Minibinder variants against an Fe-S metabolism associated protein

A methionine stands out on one helix of the target, the Fe-S metabolism associated domain-containing protein from Eubacteriales, and the aromatic rings of a 64-residue minibinder gather around it. All structures and binding effects here are computed, with none measured at the bench.

Target sequence: MSEQKRESMKQIEDDILADLLELEDQMSQYTFLVECGLELPEYPAALKTDEYLIHECQVNTWMHLEWIDDCLNWQGISDSLVICGALSLLMEIYNGRTREEIQNFHCSILEHPCFRVHFAQEQLKGLEYMVAKLYEHRLQSDCVHEQVAKADCECPFYK

Starting binder: SPIKERAARVLAELIEKGIAPVEEFLSAFGGDAEEFKKSEEEQEEYVKKYGEEFKELVEVILRR

Structure prediction before any mutation:
């Protein structure tokens, strides 16, 4: 009923990069990221636990992943406002996408100089780590019995 | 530039209200917050590099 043609993940990524490049100066680009971070959906307080804490990040950053009707639901937040901006943009690309869509997409925004310049190396590694977790080939279906049969799933961020 | 003026106003407001951490902001531009606050030369270079639109932002940073 509501499933009409959606922009591809690549088109969304390209649109984000185009918006960033239109700003032309680093300070305006940084402000755009911060504003995106303010629009990041609330992260549930109950999920702000050591279980979901990303140890690869220097600042406190949490990540929770689940599949709802075969669509990714990524929730996250960070004590860094600019990281929240990156999360908001990445979620615009990834949230609501099927496993098939994600498997056929290669994220390149983290490699683009106009994006990278706003982050320390440790922040980029944390972002890259989080994106890599979206590609782990452990299928977390709504069928719990199939998940138990795949007992070697090691990603701590899926429940 | 209208874009720069808006960016400066937004950032100044977020820092003034304590929503955006000063240390994170300055770190993003290669600076150390303690050194920036002590050096009028760095503060002047910042405005020269990024534009006069950001002069008020520097004053807000120094108050925090």
């Amino acid at each position: 009923m509501s499933e009409q043609k959606r922009e591809s993940m690549k088109q969304i990524e390209d649109d984000i990069l185009a918006d960033l490049l239109e700003l032309e100066d680093q300070m305006s680009q940084y402000t755009f990221l911060v504003e995106c971070g303010l629009e990041l959906p609330e992260y549930p307080a109950a999920l702000k636990t050591d279980e979901y804490l990303i140890h690869e990040c220097q600042v406190n950053t949490w990540m929770h992943l689940e599949w709802i009707d075969d669509c990714l639901n990524w929730q996250g937040i960070s004590d860094s406002l600019v990281i929240c901006g990156a999360l908001s943009l990445l979620m615009e690309i990834y949230n609501g996408r099927t496993r098939e869509e994600i498997q056929n997409f290669h994220c390149s925004i983290l490699e683009h100089p106009c994006f990278r310049v706003h982050f320390a190396q440790e922040q980029l590694k944390g972002l890259e780590y989080m994106v890599a977790k979206l590609y782990e080939h452990r299928l977390q279906s709504d069928c719990v019995h199939e998940q138990v049969a795949k007992a070697d799933c090691e990603c701590p961020f899926y429940k | 530039s209208p874009i720069k003026e808006r960016a400066a106003r937004v950032l100044a407001e977020l820092i003034e209200k304590g929503i955006a951490p000063v240390e994170e902001f300055l770190s993003a531009f290669g600076g150390d917050a303690e050194e920036f606050k002590k050096s009028e030369e760095e503060q002047e270079e910042y405005v020269k590099k990024y534009g006069e639109e950001f002069k008020e932002l520097v004053e807000v940073i120094l108050r925090r």

That methionine is the target's M27. The site continues along the helix through Y30, T31, E35 and L38, and includes a second patch around S80 and L81. Each design makes substitutions in the parent sequence, meaning the best binder so far.

1. Q: Binder I3 grazes target L23 and S28, while A7 rests against S28 and T31. Is I3Y+A7L predicted to improve on the parent sequence? A: No, it is a large step backward. No reliable binding arrangement emerges. The larger side chains may crowd the target helix, though neither can be blamed alone.

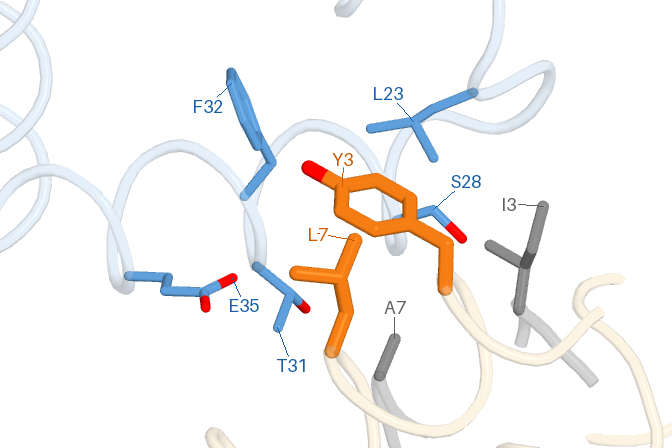
I3Y+A7L near target L23, S28 and T31, with old side chains gray, new ones orange and target residues blue. Only one of the repeated predictions is pictured each time, with dashes for its possible hydrogen bonds; the text counts only contacts that most of the models share.

2. Q: Binder K4 lightly brushes target D25 and S28. Would K4H be expected to bind less well than the parent sequence? A: Yes, less well. The binder's placement becomes uncertain. Lysine's positive charge may suit the acidic D25, but such faint contacts explain little.

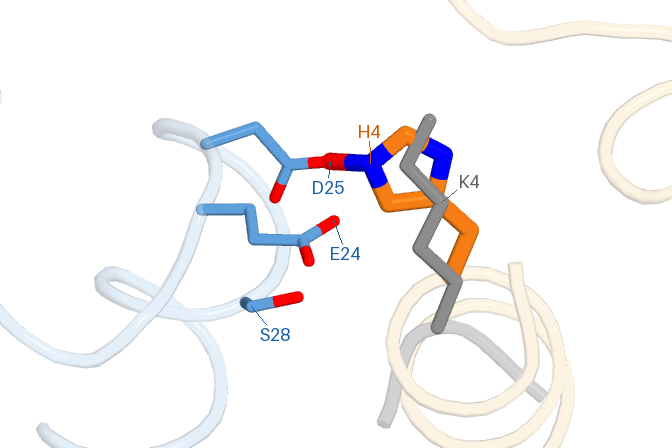
K4H beside target E24, D25 and S28.

3. Q: Binder L11 lies against target M27, Y30 and T31. Is L11S harmful or helpful to predicted binding? A: Very harmful, apparently. The complex cannot be modelled with confidence. A small, polar serine probably leaves a gap where leucine covers nonpolar surface.

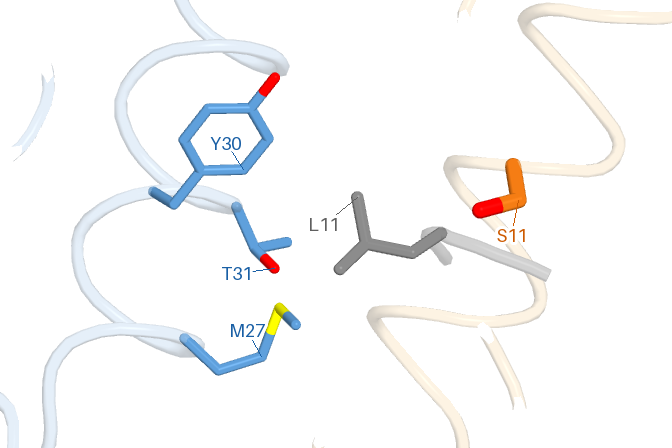
L11S facing target M27, Y30 and T31.

4. Q: Y50, in binder helix 4, leans on target M27. Is Y50A predicted to be affinity-enhancing, affinity-reducing or neutral? A: Strongly affinity-reducing. No dependable pose remains, perhaps because removing the ring opens the aromatic enclosure around the methionine.

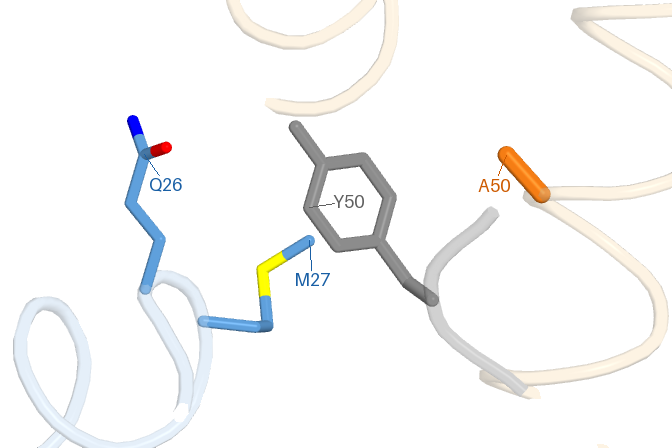
Y50A laid onto the parent's pose, with target Q26 and M27.

5. Q: Binder E24 hydrogen-bonds to target S80 and the backbone of L81, and Y50 touches M27. Is E24W+Y50W a predicted improvement? A: No, it is a major setback. The docking is unresolved. Tryptophan cannot accept hydrogen bonds as glutamate does, and its bulk may fit poorly at either position.

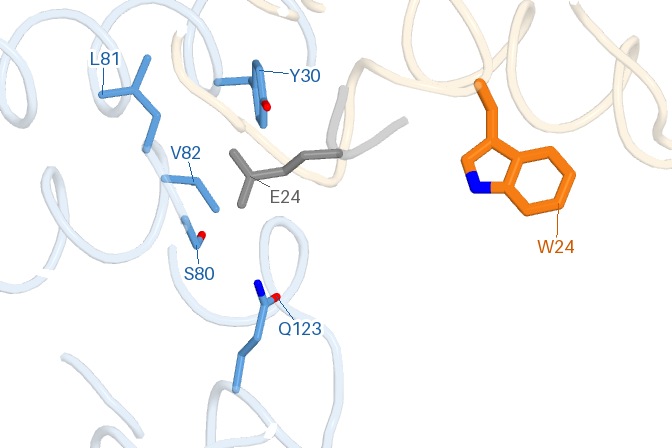
E24W laid onto the parent's pose, near target Y30, S80, L81 and V82.

6. Q: E24Y+F29Y replaces the same glutamate along with binder F29, which contacts target Q26, M27 and Y30. Would it bind less well? A: Yes, far less well, by prediction. No trustworthy placement is found. Losing the carboxylate or burying a new hydroxyl could each be responsible.

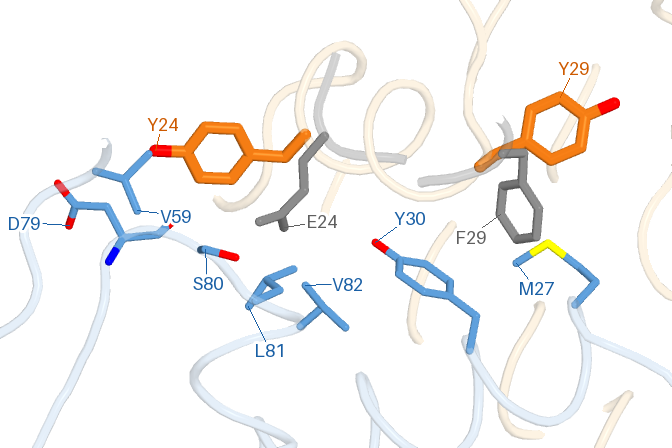
E24Y+F29Y with target M27, Y30, S80 and L81.

7. Q: Binder K4 skims target D25 and S28, while E24 bonds to the S80 patch. Is K4R+E24L computed to harm or help? A: To harm, and badly. New contacts cannot be assigned reliably. Arginine keeps the positive charge, so suspicion leans toward leucine, whose side chain forms no hydrogen bonds, but the pair leaves this open.

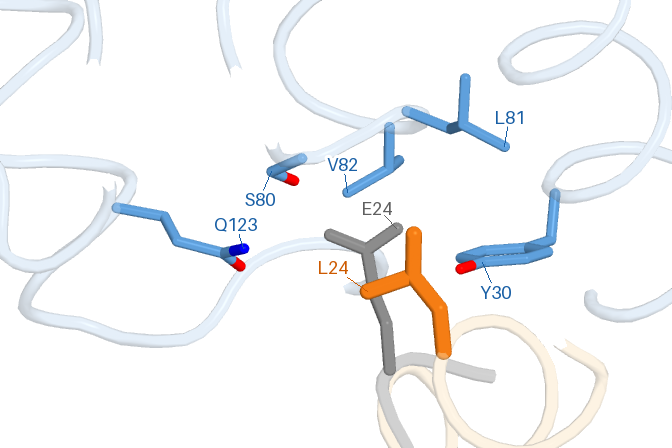
E24L near target Y30, S80, L81 and V82.

8. Q: Binder A7 meets target S28 and T31, and Y50 meets M27. How should A7H+Y50S be classified? A: As sharply affinity-reducing in the prediction. The pose is in doubt. As in design 4, losing the ring at position 50 may be enough, and histidine could add crowding.

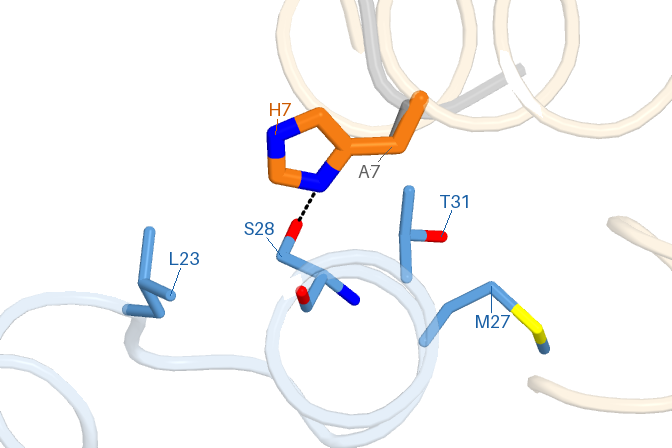
A7H beside target L23, M27, S28 and T31.

9. Q: Binder I3 only just reaches target L23 and S28, and Y46 rests on M27. Is I3N+Y46F an improvement in predicted binding? A: Yes, a large one, and both substitutions are carried forward. N3 makes a backbone hydrogen bond with target S28, while F46 has no steady target contact. Binder A7 gains contact with M27 and a backbone hydrogen bond with T31, and E24 bonds to the backbone of target V82, though L11 leaves M27 and T31. A small polar residue may suit the S28 edge, but the credit belongs to the pair.

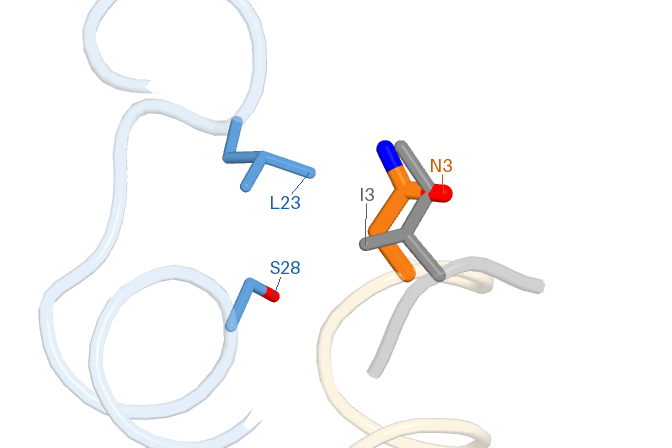
I3N next to target L23 and S28.

10. Q: Binder N3 now bonds with target S28, and A7 sits against M27, S28 and T31. Would N3E+A7Q bind less well than the new parent sequence? A: Yes, predicted binding is much weaker. E3 makes no lasting contact. Q7 hydrogen-bonds to S28 and binder K4 gains salt bridges with target E24 and D25, but V10 loses target T31. The added polar contacts seemingly cannot make up for a disturbed fit between the helices.

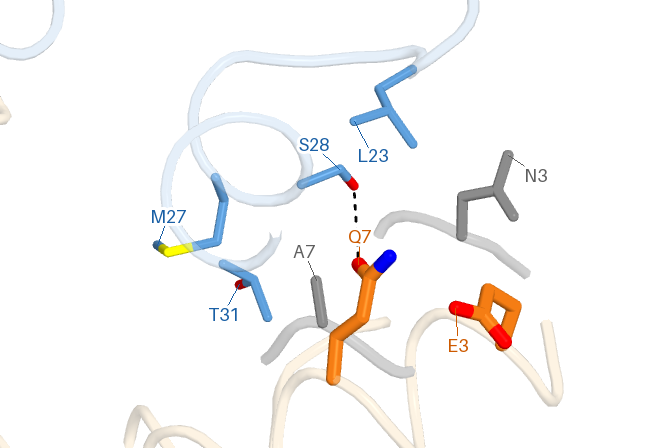
N3E+A7Q with target L23, M27, S28 and T31.

11. Q: E41, in binder helix 4, has no steady contact with the target. Is E41K harmful or helpful to modelled binding? A: Very helpful, apparently, and it joins the parent sequence. K41 also stays off the target. Binder F46 picks up M27, while hydrogen bonds involving target Y30, T31 and V82 disappear. These contacts do not readily explain the gain, though the charge reversal might favor an acidic target or steady the binder's fold.

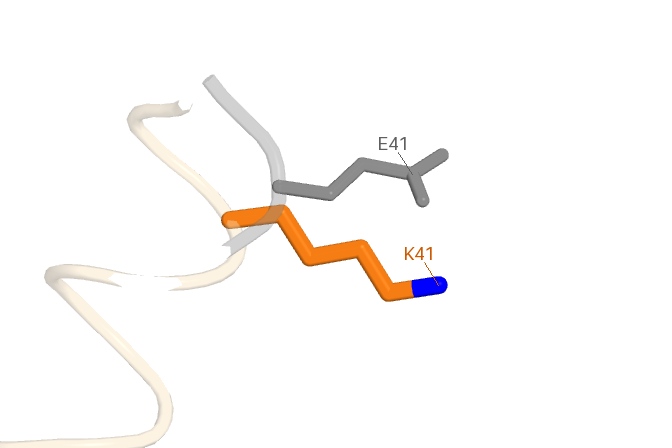
E41K with the old binder laid onto the new pose and no target residue close enough to draw.

12. Q: Binder A7 touches target T31, and the loop residue F54 touches M27. Does A7L+F54H enhance predicted affinity, reduce it or leave it alone? A: It reduces it greatly. No convincing complex results. Leucine may be too large for its slot, and histidine may be too polar a neighbor for methionine.

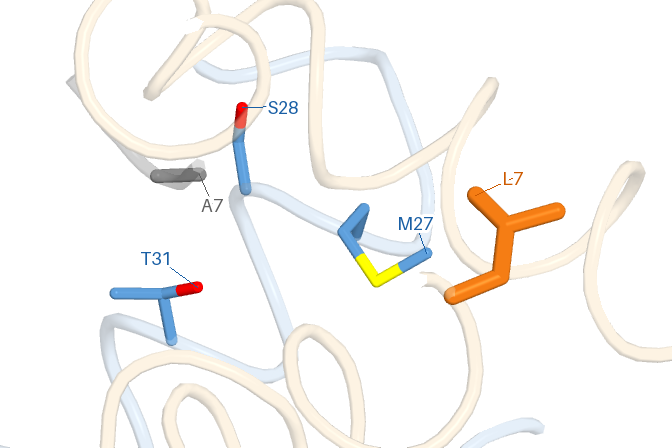
A7L laid onto the parent's pose, with target M27, S28 and T31.

13. Q: Binder L11 covers target M27, Y30 and T31, and E24 bonds to S80 and L81. Is L11R+E24K expected to improve binding? A: No, it is a long step backward. The binder has no clear placement. Arginine probably buries a charge, while lysine cannot accept a hydrogen bond from the target's backbone.

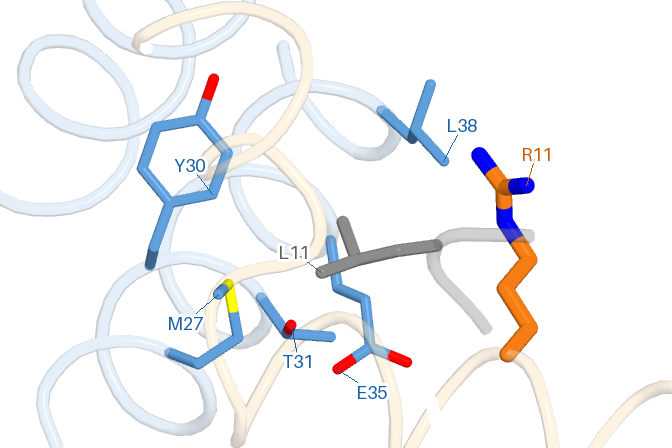
L11R laid onto the parent's pose, near target M27, Y30, T31 and E35.

14. Q: Binder A7 and V10 both contact target T31, and V10 also reaches E35. Would A7V+V10I be predicted to bind less well? A: Yes, far less well. V7 meets M27 and S28 instead of T31, and I10 keeps only T31. Binder N3 trades its backbone hydrogen bond with S28 for another kind, and K4 loses target D25. Extra bulk seems to displace helix 1.

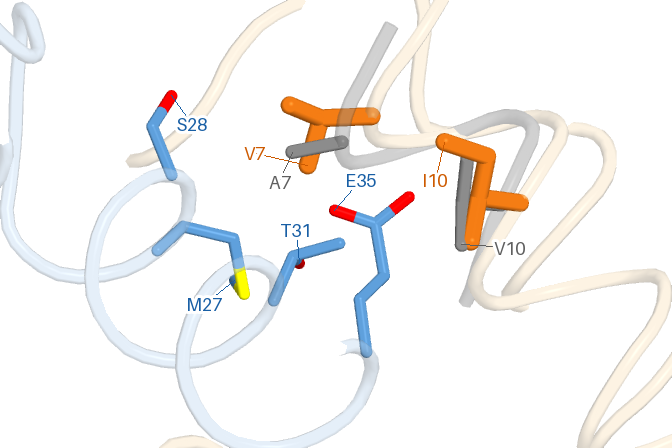
A7V+V10I against target M27, S28, T31 and E35.

15. Q: Binder F54 borders target M27. Is F54Y harmful or helpful? A: Harmful, the prediction suggests. Y54 keeps M27 and adds a hydrogen bond to target D25, while binder L57 gains contact with M27 and F46 loses it. The new bond may not repay the cost of rearranging the methionine's surroundings.

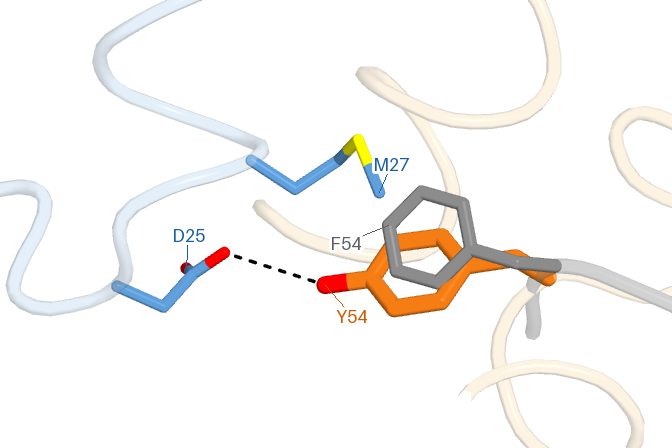
F54Y beside target D25 and M27.

16. Q: Binder V10 lies across target T31 and E35. Is V10I alone affinity-enhancing, affinity-reducing or neutral? A: Neutral, as computed, so the parent sequence keeps valine. I10 makes the same contacts, implying room for an extra carbon. The loss in design 14 therefore probably comes from A7V, alone or in combination.

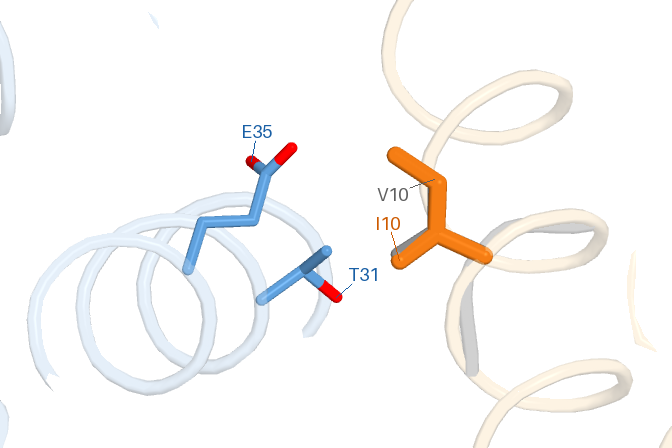
V10I with target T31 and E35.

17. Q: Binder L11 and F25 both press on target M27 and Y30, with L11 also on T31. Is L11I+F25V a predicted improvement? A: No, it is a step backward. I11 retains Y30 and T31, whereas V25 merely grazes Y30. Neither reaches M27, so thinner hydrophobic packing is the likely cause.

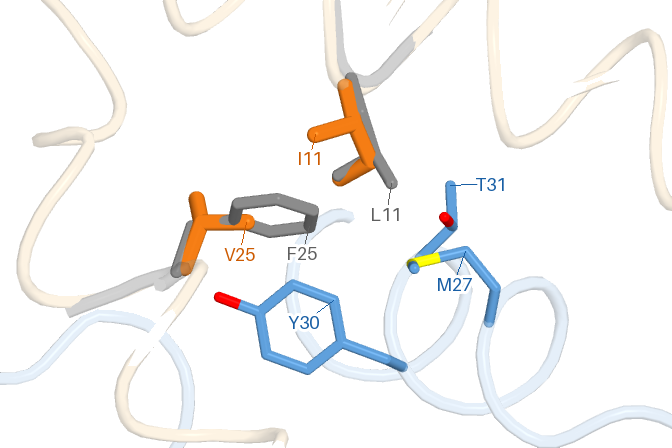
L11I+F25V around target M27, Y30 and T31.

18. Q: A20, in a binder loop, makes only glancing contact with target L81. Would A20L bind less well than the parent sequence? A: No, it is predicted to bind better, and it is kept. L20 settles against L81, and binder E24 gains contact with L81 and a hydrogen bond to the backbone of target V82. The longer nonpolar side chain plausibly covers surface that alanine leaves exposed.

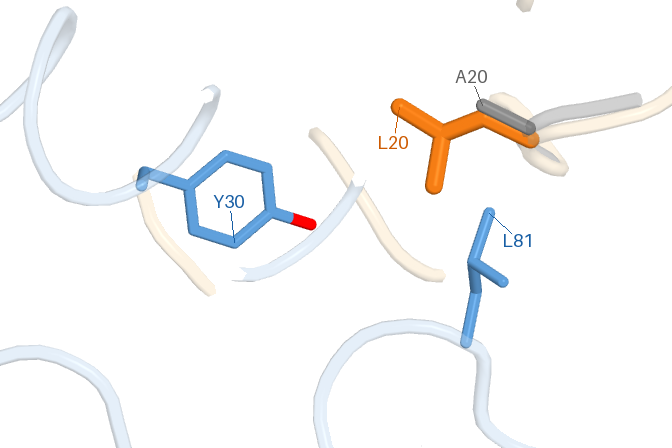
A20L near target Y30 and L81.

The best design overall carries I3N+A20L+E41K+Y46F. It is predicted to bind far better than the start, with a confidently modelled interface.

Final binder: SPNKERAARVLAELIEKGILPVEEFLSAFGGDAEEFKKSEKEQEEFVKKYGEEFKELVEVILRR

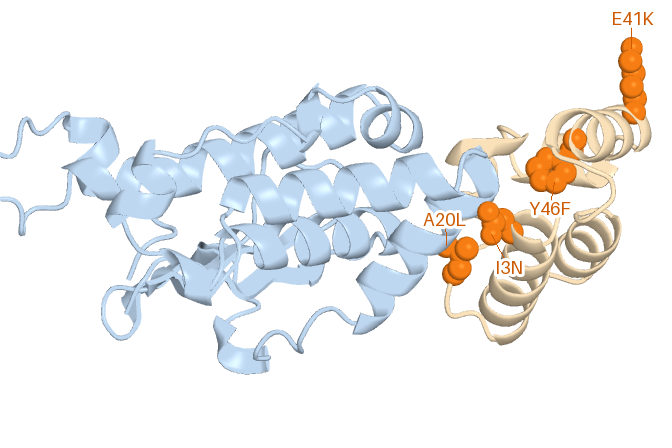
The whole final complex, with the target pale blue, the binder pale orange and side chains that differ from the start as orange spheres.

The predictions favor a hydrophobic enclosure for target M27, built from binder L11, F25, F29, F46, Y50 and F54, with L11, F25, A28 and F29 covering target Y30. Along binder helix 1, they favor a small alanine at position 7 and valine or isoleucine at 10, both facing target T31. Binder N3 bonds with target S28, while R6 and L14, never varied, meet E35 and L38. At the target's S80 to V82 patch, they favor leucine at binder position 20 and a hydrogen-bond-accepting glutamate at 24. Lysine is preferred to glutamate at 41, away from the interface.

The predictions disfavor serine at binder position 11, histidine at 4, tyrosine at 54 and loss of the ring at 50. Enlarging A7 or replacing binder E24 also looks costly, although both are tested only alongside other substitutions. An extra hydrogen bond or salt bridge appears to be a poor trade when it disturbs the close packing around target M27 and T31.